# Mutating a minibinder against an Acinetobacter DUF4468 protein

The target is a DUF4468 domain-containing protein from Acinetobacter.

Target sequence: MKKIILGCLISLTVSSAFAERFHAEDYSKVLENLSGDKAQIFEKSKQWVAQNFNSSKDVLQYENKDQGRLIVKGTTSPKCDSQVGKLECYGYSQAHIGFTLTIDIQDHRARLLFQNMNYALHNNVPLDDPITDRLVKNRFNDVIDSFQAQESGVSDKW

Starting binder sequence: DDLDISEFSPAVQEVIRELLPILRREFAELRASGMSIRQAAREALKEVFFQGNILVRRYGLSTEDSETVLERGILRIAELVKRNYGYEFTLDQ

Structure prediction before any mutation:
């Protein structure tokens, strides 16, 4: 019975998000003091999307220059930290985590909002593991840092 | 199903048995998408390592049993993968 039940649970987890108590929360960061007005930041942000999300047409779901909004669908892998062992890290690093990134732009500021984290290889079942959630948010911090570096003009000052 | 896991505790055996359908399903899906036998086996085994991390926590396994799944049990599955599909897993590649 337990062998059959676990097989059913794995199938249900892939197909039904298995009503677990954990739900991955939205993850966001507001970046202040960016160089440029809304139109300039929007242009840099669209370039950043093209550079960091293979094809802008395949992953860029929405753009509106007047509103200062970009919506990108992406997939990434968790980034290990010191709390996971070597074989654990190998396992987490194999995950394909889908997400929606919304970039909202104003003069001299932007917000990156990551939503709808999911298991991209399992019918986009919602992310339901707290350790995978922590590790993918480590990756999101690198993504945010990359965006901030391009938008703040750190690399452009030279 | 030719996997001998009788040396493991009942809890460890239960998790290993749940990982086998995952391996087979992933392999079949990847093969249907056009992937070669060895590449599909490689990618399916990667998913087994990820799902092993998930299952040991969901089952509430002890620290010892969790380590046994991750460090020995999944490698037993990797032996099955080599035997059935010709792909040899090594961690340091």

Every structure and binding effect here is computed rather than measured, so read each as a prediction.

## Design 1

Q: With Arg17→Lys + Leu91→Ala, is the binder predicted to hold the target more firmly?

A: No, about as firmly as before. Binder position 17, in helix 1, makes no lasting target contact with either side chain. Shortening the binder's loop residue Leu91 removes its packing against target Lys86, Leu87 and Tyr90, which appears dispensable. The starting design stays.

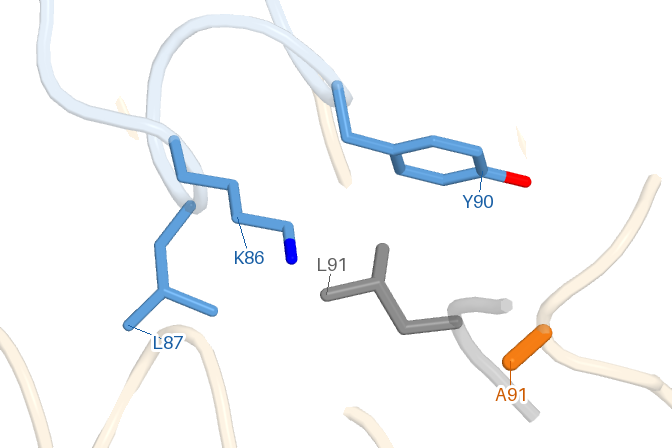
Leu91→Ala, with the old side chain in gray, the new one in orange, and target Lys86, Leu87 and Tyr90 in blue. Only one of the repeated predictions is pictured each time, with dashes for its possible hydrogen bonds; some don't hold up in repeat predictions, and the text doesn't count them.

## Design 2

Q: How does Leu70→Ile + Thr90→Asn change the binder's engagement with the target?

A: It strengthens predicted engagement. In binder helix 3, Leu70 only grazes target Leu87 and Glu88, whereas Ile70, branched nearer the backbone, rests against Glu88. Binder loop position 90 has no stable contact either way.

The binder repositions: its Arg57 reaches target Pro130, its Leu75 and Phe89 meet target Leu87, and its Phe50 leaves target Thr132. Better nonpolar cover for Leu87 may explain the gain, though neither mutation can be credited alone. Both are carried forward.

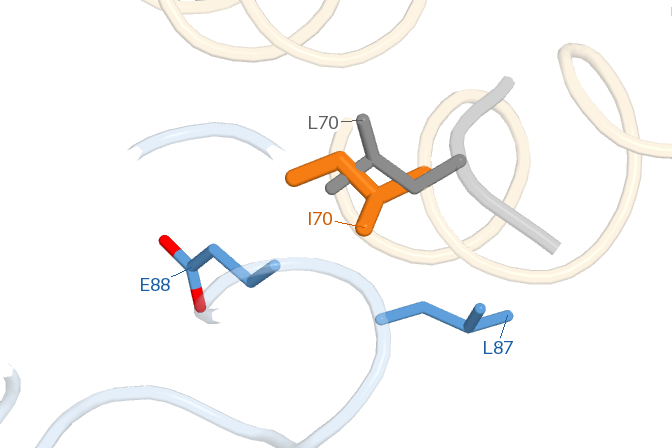
Leu70→Ile beside target Leu87 and Glu88.

## Design 3

Q: Does Phe49→His + Phe50→Leu tend to improve or spoil binding?

A: It is predicted to spoil it badly. In binder helix 2, Phe49 lies against target Leu87 and Tyr90, while Phe50 covers target Gly91, Tyr92, Ala95 and Tyr119. The variant cannot be placed reliably on the target. A more polar ring next to a smaller side chain may undermine this hydrophobic patch, and the pair is dropped.

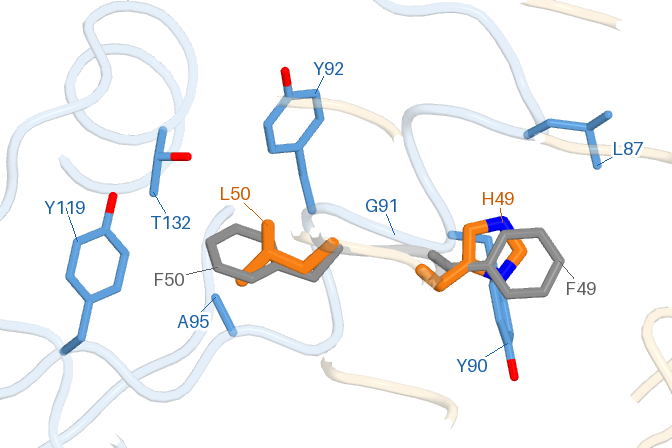
Phe49→His + Phe50→Leu, with target residues including Leu87, Tyr90, Tyr92 and Tyr119.

## Design 4

Q: What happens to binding when the binder carries Glu47→His + Asn53→Arg?

A: Predicted binding deteriorates sharply. On binder helix 2, Glu47 hydrogen-bonds to target His122. Binder Asn53 hydrogen-bonds to the backbone of target Glu88 and nestles against Glu88 and Tyr92. No dependable arrangement emerges for the variant. Arginine may be too long for that spot, but either mutation could be responsible, and neither is kept.

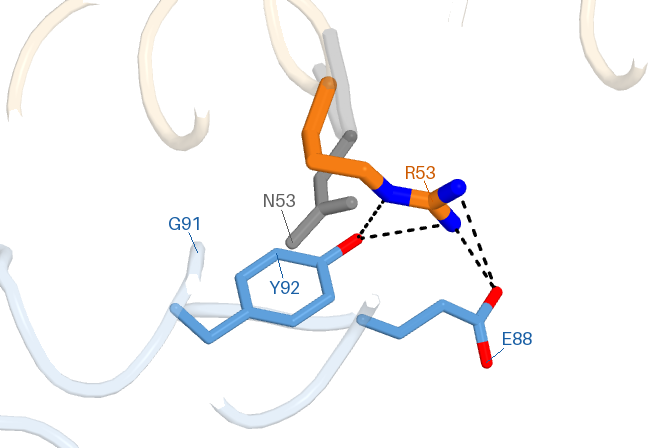
Asn53→Arg near target Glu88, Gly91 and Tyr92.

## Design 5

Q: If the Asn53→Ala variant is built, is it expected to beat the best design so far at binding?

A: No, it is expected to fall far short. Binder Ala53 still touches target Tyr92 but loses both the hydrogen bond and the packing with Glu88. The binder moves, parting its Arg57 from target Pro130 and its Leu75 from target Leu87, while its Phe50 regains target Thr132. A methyl group probably leaves position 53 with too little hold on the target helix, so Asn53 stays.

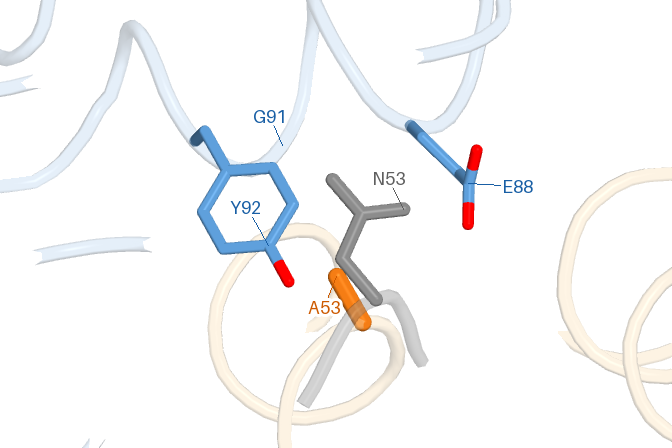
Asn53→Ala near target Glu88, Gly91 and Tyr92.

## Design 6

Q: How does binding shift if the binder takes on Asn53→Phe?

A: It is predicted to weaken greatly, and the modelled complex is too uncertain to show new contacts. Phenylalanine's side chain cannot hydrogen-bond to the backbone of target Glu88, and its ring is probably too bulky for the space beside Glu88 and Tyr92. The mutation is set aside.

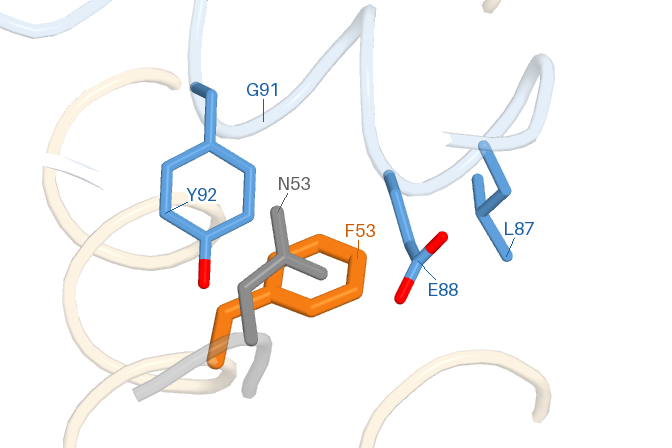
Asn53→Phe with target Leu87, Glu88, Gly91 and Tyr92.

## Design 7

Q: Given Phe50→Leu alone, does the modelled binder grip the target more firmly?

A: No, its predicted grip is about the same. Binder Leu50 keeps target Gly91 and Ala95 but trades Tyr92 and Tyr119 for Gln94. As the binder resettles, its Ile54 moves from target Asp129 to Tyr119, and its Arg57 leaves target Pro130 and gains a salt bridge to Glu88.

Phe50 stays, but leucine is tolerated. The loss in design 3 therefore probably comes from Phe49→His, alone or through the pairing.

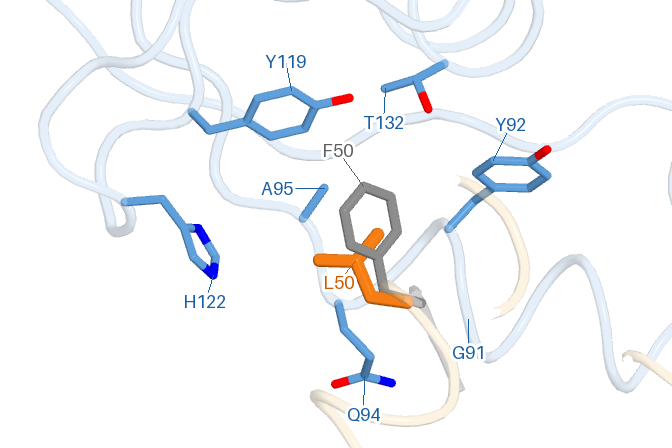
Phe50→Leu among target residues including Gly91, Tyr92, Gln94, Ala95 and Tyr119.

## Design 8

Q: What does Phe50→Trp + Asn53→Asp do to engagement with the target?

A: It greatly weakens computed engagement. Binder Trp50 retains phenylalanine's partners and adds a hydrogen bond to target Thr132. Binder Asp53 still touches target Glu88 and Tyr92, but hydrogen-bonds to Tyr92 instead of the Glu88 backbone and brings a negative charge close to that glutamate. The binder shifts, and its Arg57 loses target Pro130. Charge repulsion is a plausible cause, although tryptophan's bulk may contribute. Neither mutation is kept.

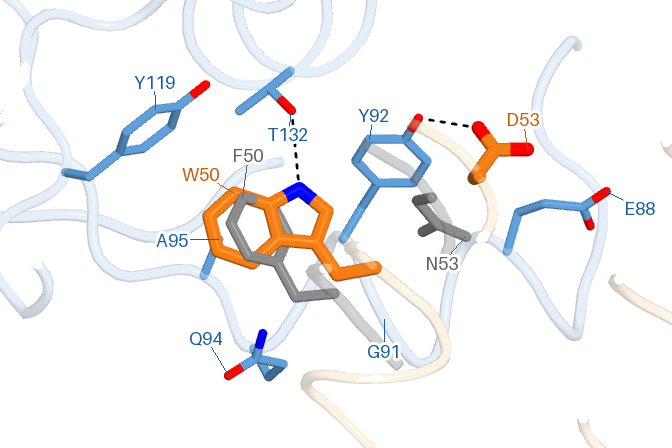
Phe50→Trp + Asn53→Asp, with target residues including Glu88, Tyr92 and Thr132.

## Design 9

Q: Is Phe50→Glu + Phe89→Ile likely to improve binding or spoil it?

A: It spoils predicted binding severely, leaving no trustworthy placement on the target. Binder Glu50 puts a charge where a ring covered target Gly91, Tyr92, Ala95 and Tyr119, and burying it is probably costly. In the binder's loop, Ile89 replaces a ring that leaned on target Leu87 and Tyr90. The effects cannot be separated, and both mutations are dropped.

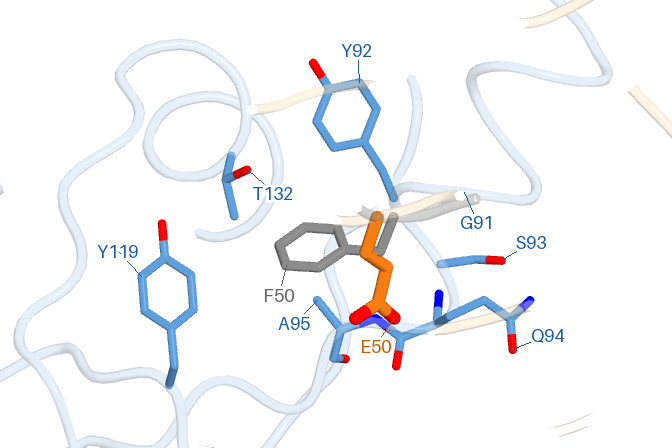
Phe50→Glu, with the variant laid onto the earlier design's pose, near target Gly91, Tyr92, Ala95 and Tyr119.

## Design 10

Q: What becomes of binding when the binder carries Ile54→Leu?

A: Predicted binding improves. Binder position 54, in helix 2, sits against target Asp129 before and after, so the contacts do not explain the gain. Leucine generally suits a helix better than isoleucine and may also fit more comfortably here. Leu54 joins Ile70 and Asn90 in the best design so far.

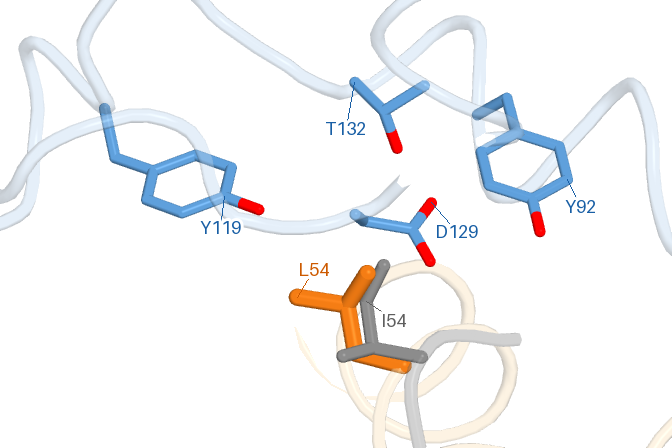
Ile54→Leu with target Tyr92, Tyr119, Asp129 and Thr132.

## Design 11

Q: Can a variant with Asn53→Val + Glu71→Tyr be expected to outdo the best design so far?

A: No, its predicted binding falls short. Binder Val53 touches target Glu88, Gly91 and Tyr92 without asparagine's hydrogen bond, and binder Phe50 exchanges target Gly91 and Tyr92 for His122. In binder helix 3, Tyr71 keeps glutamate's contact with target Leu87 and adds hydrogen bonds to Glu88 and the backbone of Lys86 and Leu87. These additions apparently fail to offset the losses, and the pair is discarded.

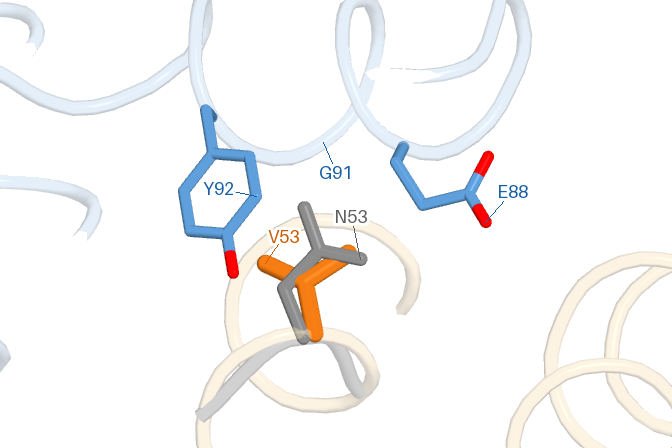
Asn53→Val beside target Glu88, Gly91 and Tyr92.

## Design 12

Q: Which way does binding move if the binder takes on Phe50→Leu + Glu71→Tyr?

A: It is predicted to stay about level. Binder Leu50 again swaps target Tyr92 and Tyr119 for Gln94, while binder Tyr71 stays on target Leu87 and hydrogen-bonds to the Gly85 backbone. In the altered pose, target Glu88 gains a salt bridge with binder Arg57 but loses packing with binder Asn53. Gains and losses may cancel, and neither mutation is adopted.

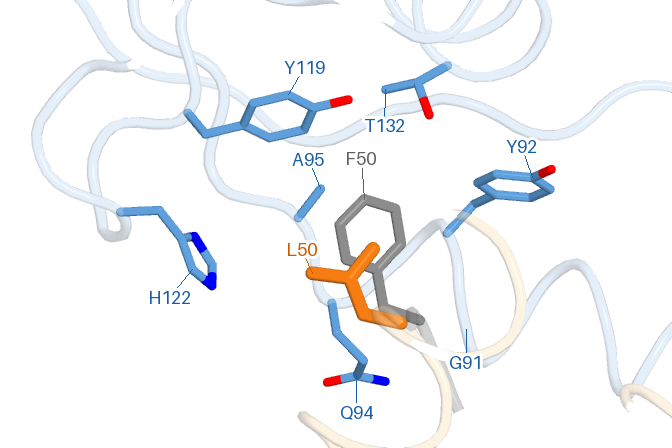
Phe50→Leu near target Gly91, Tyr92, Gln94, Ala95 and Tyr119.

## Design 13

Q: With Phe50→Leu + Asn53→Val, is the binder expected to hold on more firmly?

A: No, about as firmly as the best design so far. Binder Leu50 touches only target Gln94 and Ala95. Binder Val53 gives up the backbone hydrogen bond but lies against target Glu88, Gly91 and Tyr92, perhaps covering surface that position 50 vacates. That hydrogen bond thus seems replaceable in this setting. The pair is not carried forward.

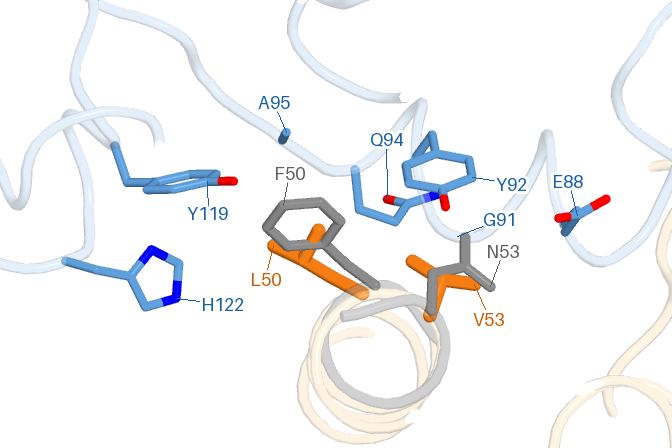
Phe50→Leu + Asn53→Val, with target residues including Glu88, Gly91, Tyr92, Gln94 and Ala95.

## Design 14

Q: How does Asn53→Val by itself alter the binder's engagement?

A: It weakens modelled engagement. Binder Val53 again meets target Glu88, Gly91 and Tyr92 with no hydrogen bond, and binder Phe50 leaves Gly91 and Tyr92 for target His122, as in design 11. Given design 13, a reasonable inference is that branched valine competes with the Phe50 ring for the same surface, whereas Leu50 leaves it room. Asn53 remains.

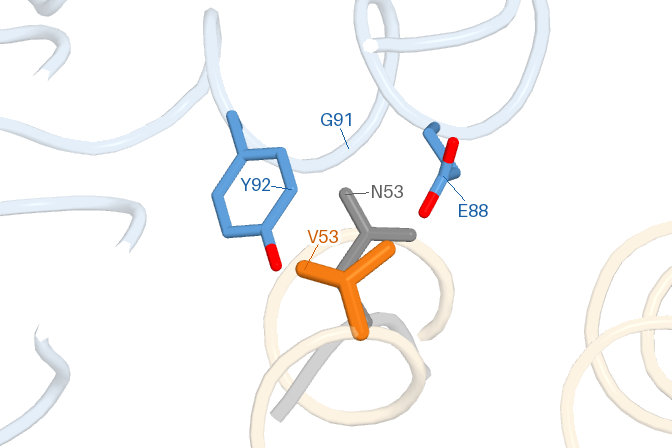
Asn53→Val with target Glu88, Gly91 and Tyr92.

## Design 15

Q: Does Glu29→Lys tend to help or harm binding?

A: The prediction suggests neither. Binder position 29, in helix 1, has no persistent target contact as glutamate or lysine, which probably explains why reversing its charge matters so little. Glu29 is retained.

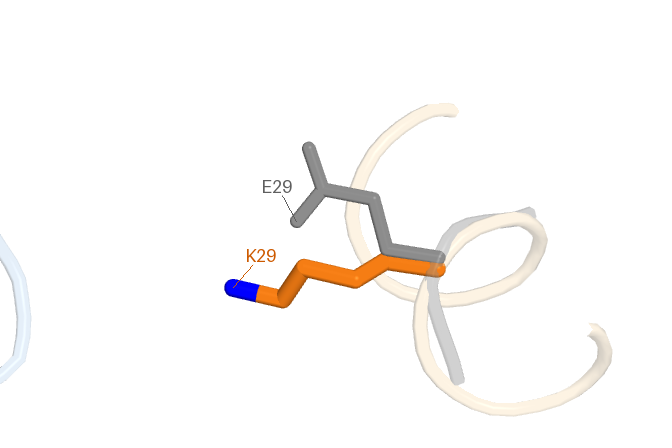
Glu29→Lys, with no target residue close enough to be drawn.

## Design 16

Q: What happens to binding with Phe50→Leu, now that the binder has Leu54?

A: Computed binding stays about level. Binder Leu50 contacts target Gly91, Gln94 and Ala95, giving up Tyr92 and Tyr119, and binder Asn53 loses its packing against target Glu88. As in design 7, a nonpolar side chain without a ring seems sufficient but brings no advantage, so Phe50 stays.

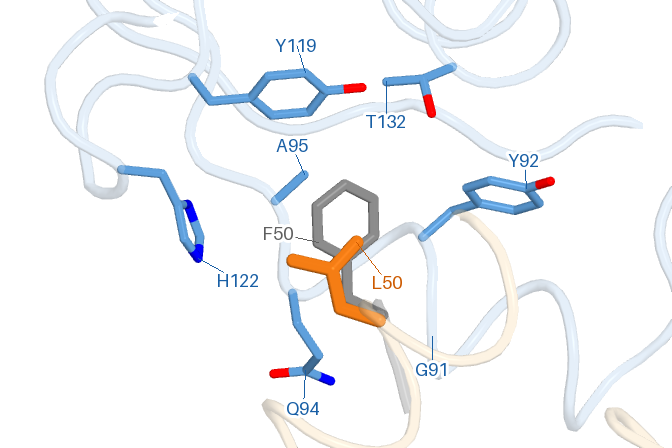
Phe50→Leu beside target Gly91, Tyr92, Gln94, Ala95 and Tyr119.

## Design 17

Q: If built, is the Phe50→Leu + Thr68→Ala variant likely to beat the best design so far?

A: Probably not, as their predicted binding is about even. Binder Leu50 once more settles on target Gly91, Gln94 and Ala95, and position 68 in binder helix 3 has no regular partner before or after. The binder shifts: its Tyr59 meets target Leu12, its Asn53 loses packing with target Glu88, and its Arg57 loses the salt bridge to target Asp129. That bridge may be dispensable in this arrangement. Neither mutation is kept.

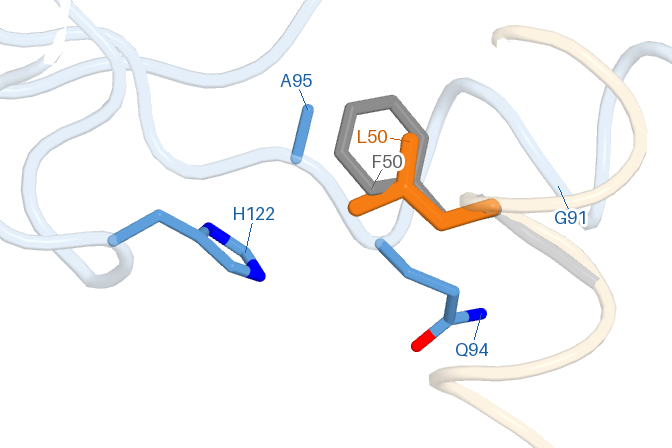
Phe50→Leu, with the old binder laid onto the new pose, near target Gly91, Gln94, Ala95 and His122.

## Design 18

Q: How does binding shift if the binder takes on Arg25→Gln + Glu71→Tyr?

A: It is predicted to weaken. Position 25, in binder helix 1, makes no sustained target contact either way. Binder Tyr71 keeps target Leu87 and also touches Gly85, without the hydrogen bonds seen in designs 11 and 12. These contacts do not account for the decline, which cannot be assigned to either mutation. Both are dropped.

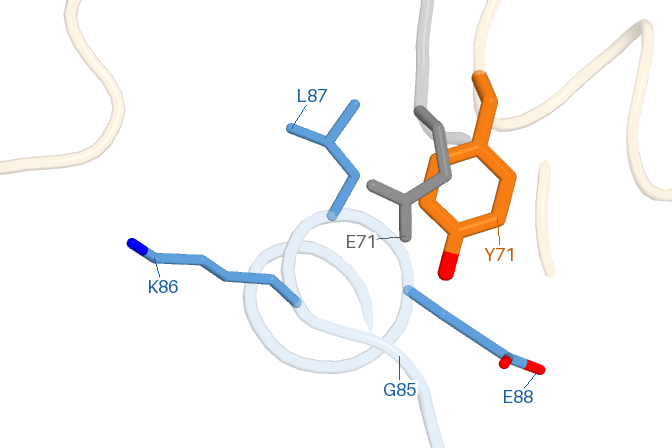
Glu71→Tyr with target Gly85, Lys86, Leu87 and Glu88.

## What this target wants from a binder

The best design overall carries Ile54→Leu + Leu70→Ile + Thr90→Asn. Its interface is modelled with confidence, and it is predicted to bind far better than the starting design.

Final binder sequence: DDLDISEFSPAVQEVIRELLPILRREFAELRASGMSIRQAAREALKEVFFQGNLLVRRYGLSTEDSETVIERGILRIAELVKRNYGYEFNLDQ

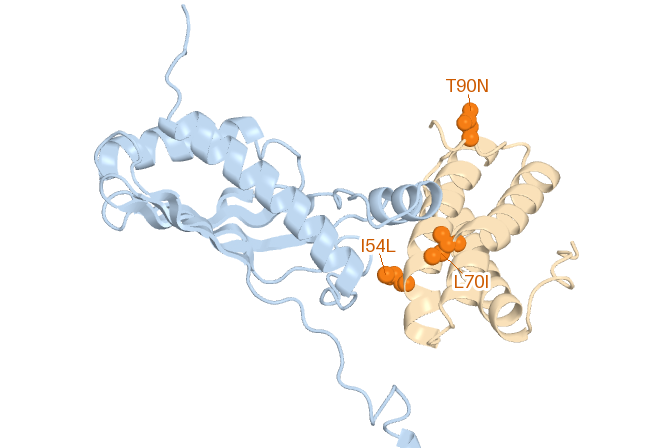
The whole final complex, with the target in pale blue, the binder in pale orange, and side chains that differ from the start as orange spheres.

The predictions favor an interface carried by binder helix 2. They support keeping Phe49 against target Leu87 and Tyr90, and a sizeable nonpolar residue, phenylalanine or leucine, at binder position 50 by target Gly91 and Ala95. Binder position 53 favors asparagine, whose compact, neutral amide hydrogen-bonds to the backbone of target Glu88. Valine matches it only alongside binder Leu50. At binder position 54, leucine is preferred to isoleucine.

Around this core, binder Ile70, Leu75 and Phe89 give target Leu87 nonpolar cover. Binder Glu47 hydrogen-bonds to target His122, and binder Arg57 and Arg58 pair with target Asp129 and Asp128, although no design isolates the worth of these polar contacts.

The predictions argue against alanine or phenylalanine at binder position 53, and against Val53 beside Phe50. With less certainty, because they appear only in pairs, they also discourage a charge at binder position 50 or 53 and histidine at 49. Extra hydrogen bonds are no guarantee either, since no design that adds them through binder Trp50 or Tyr71 improves predicted binding.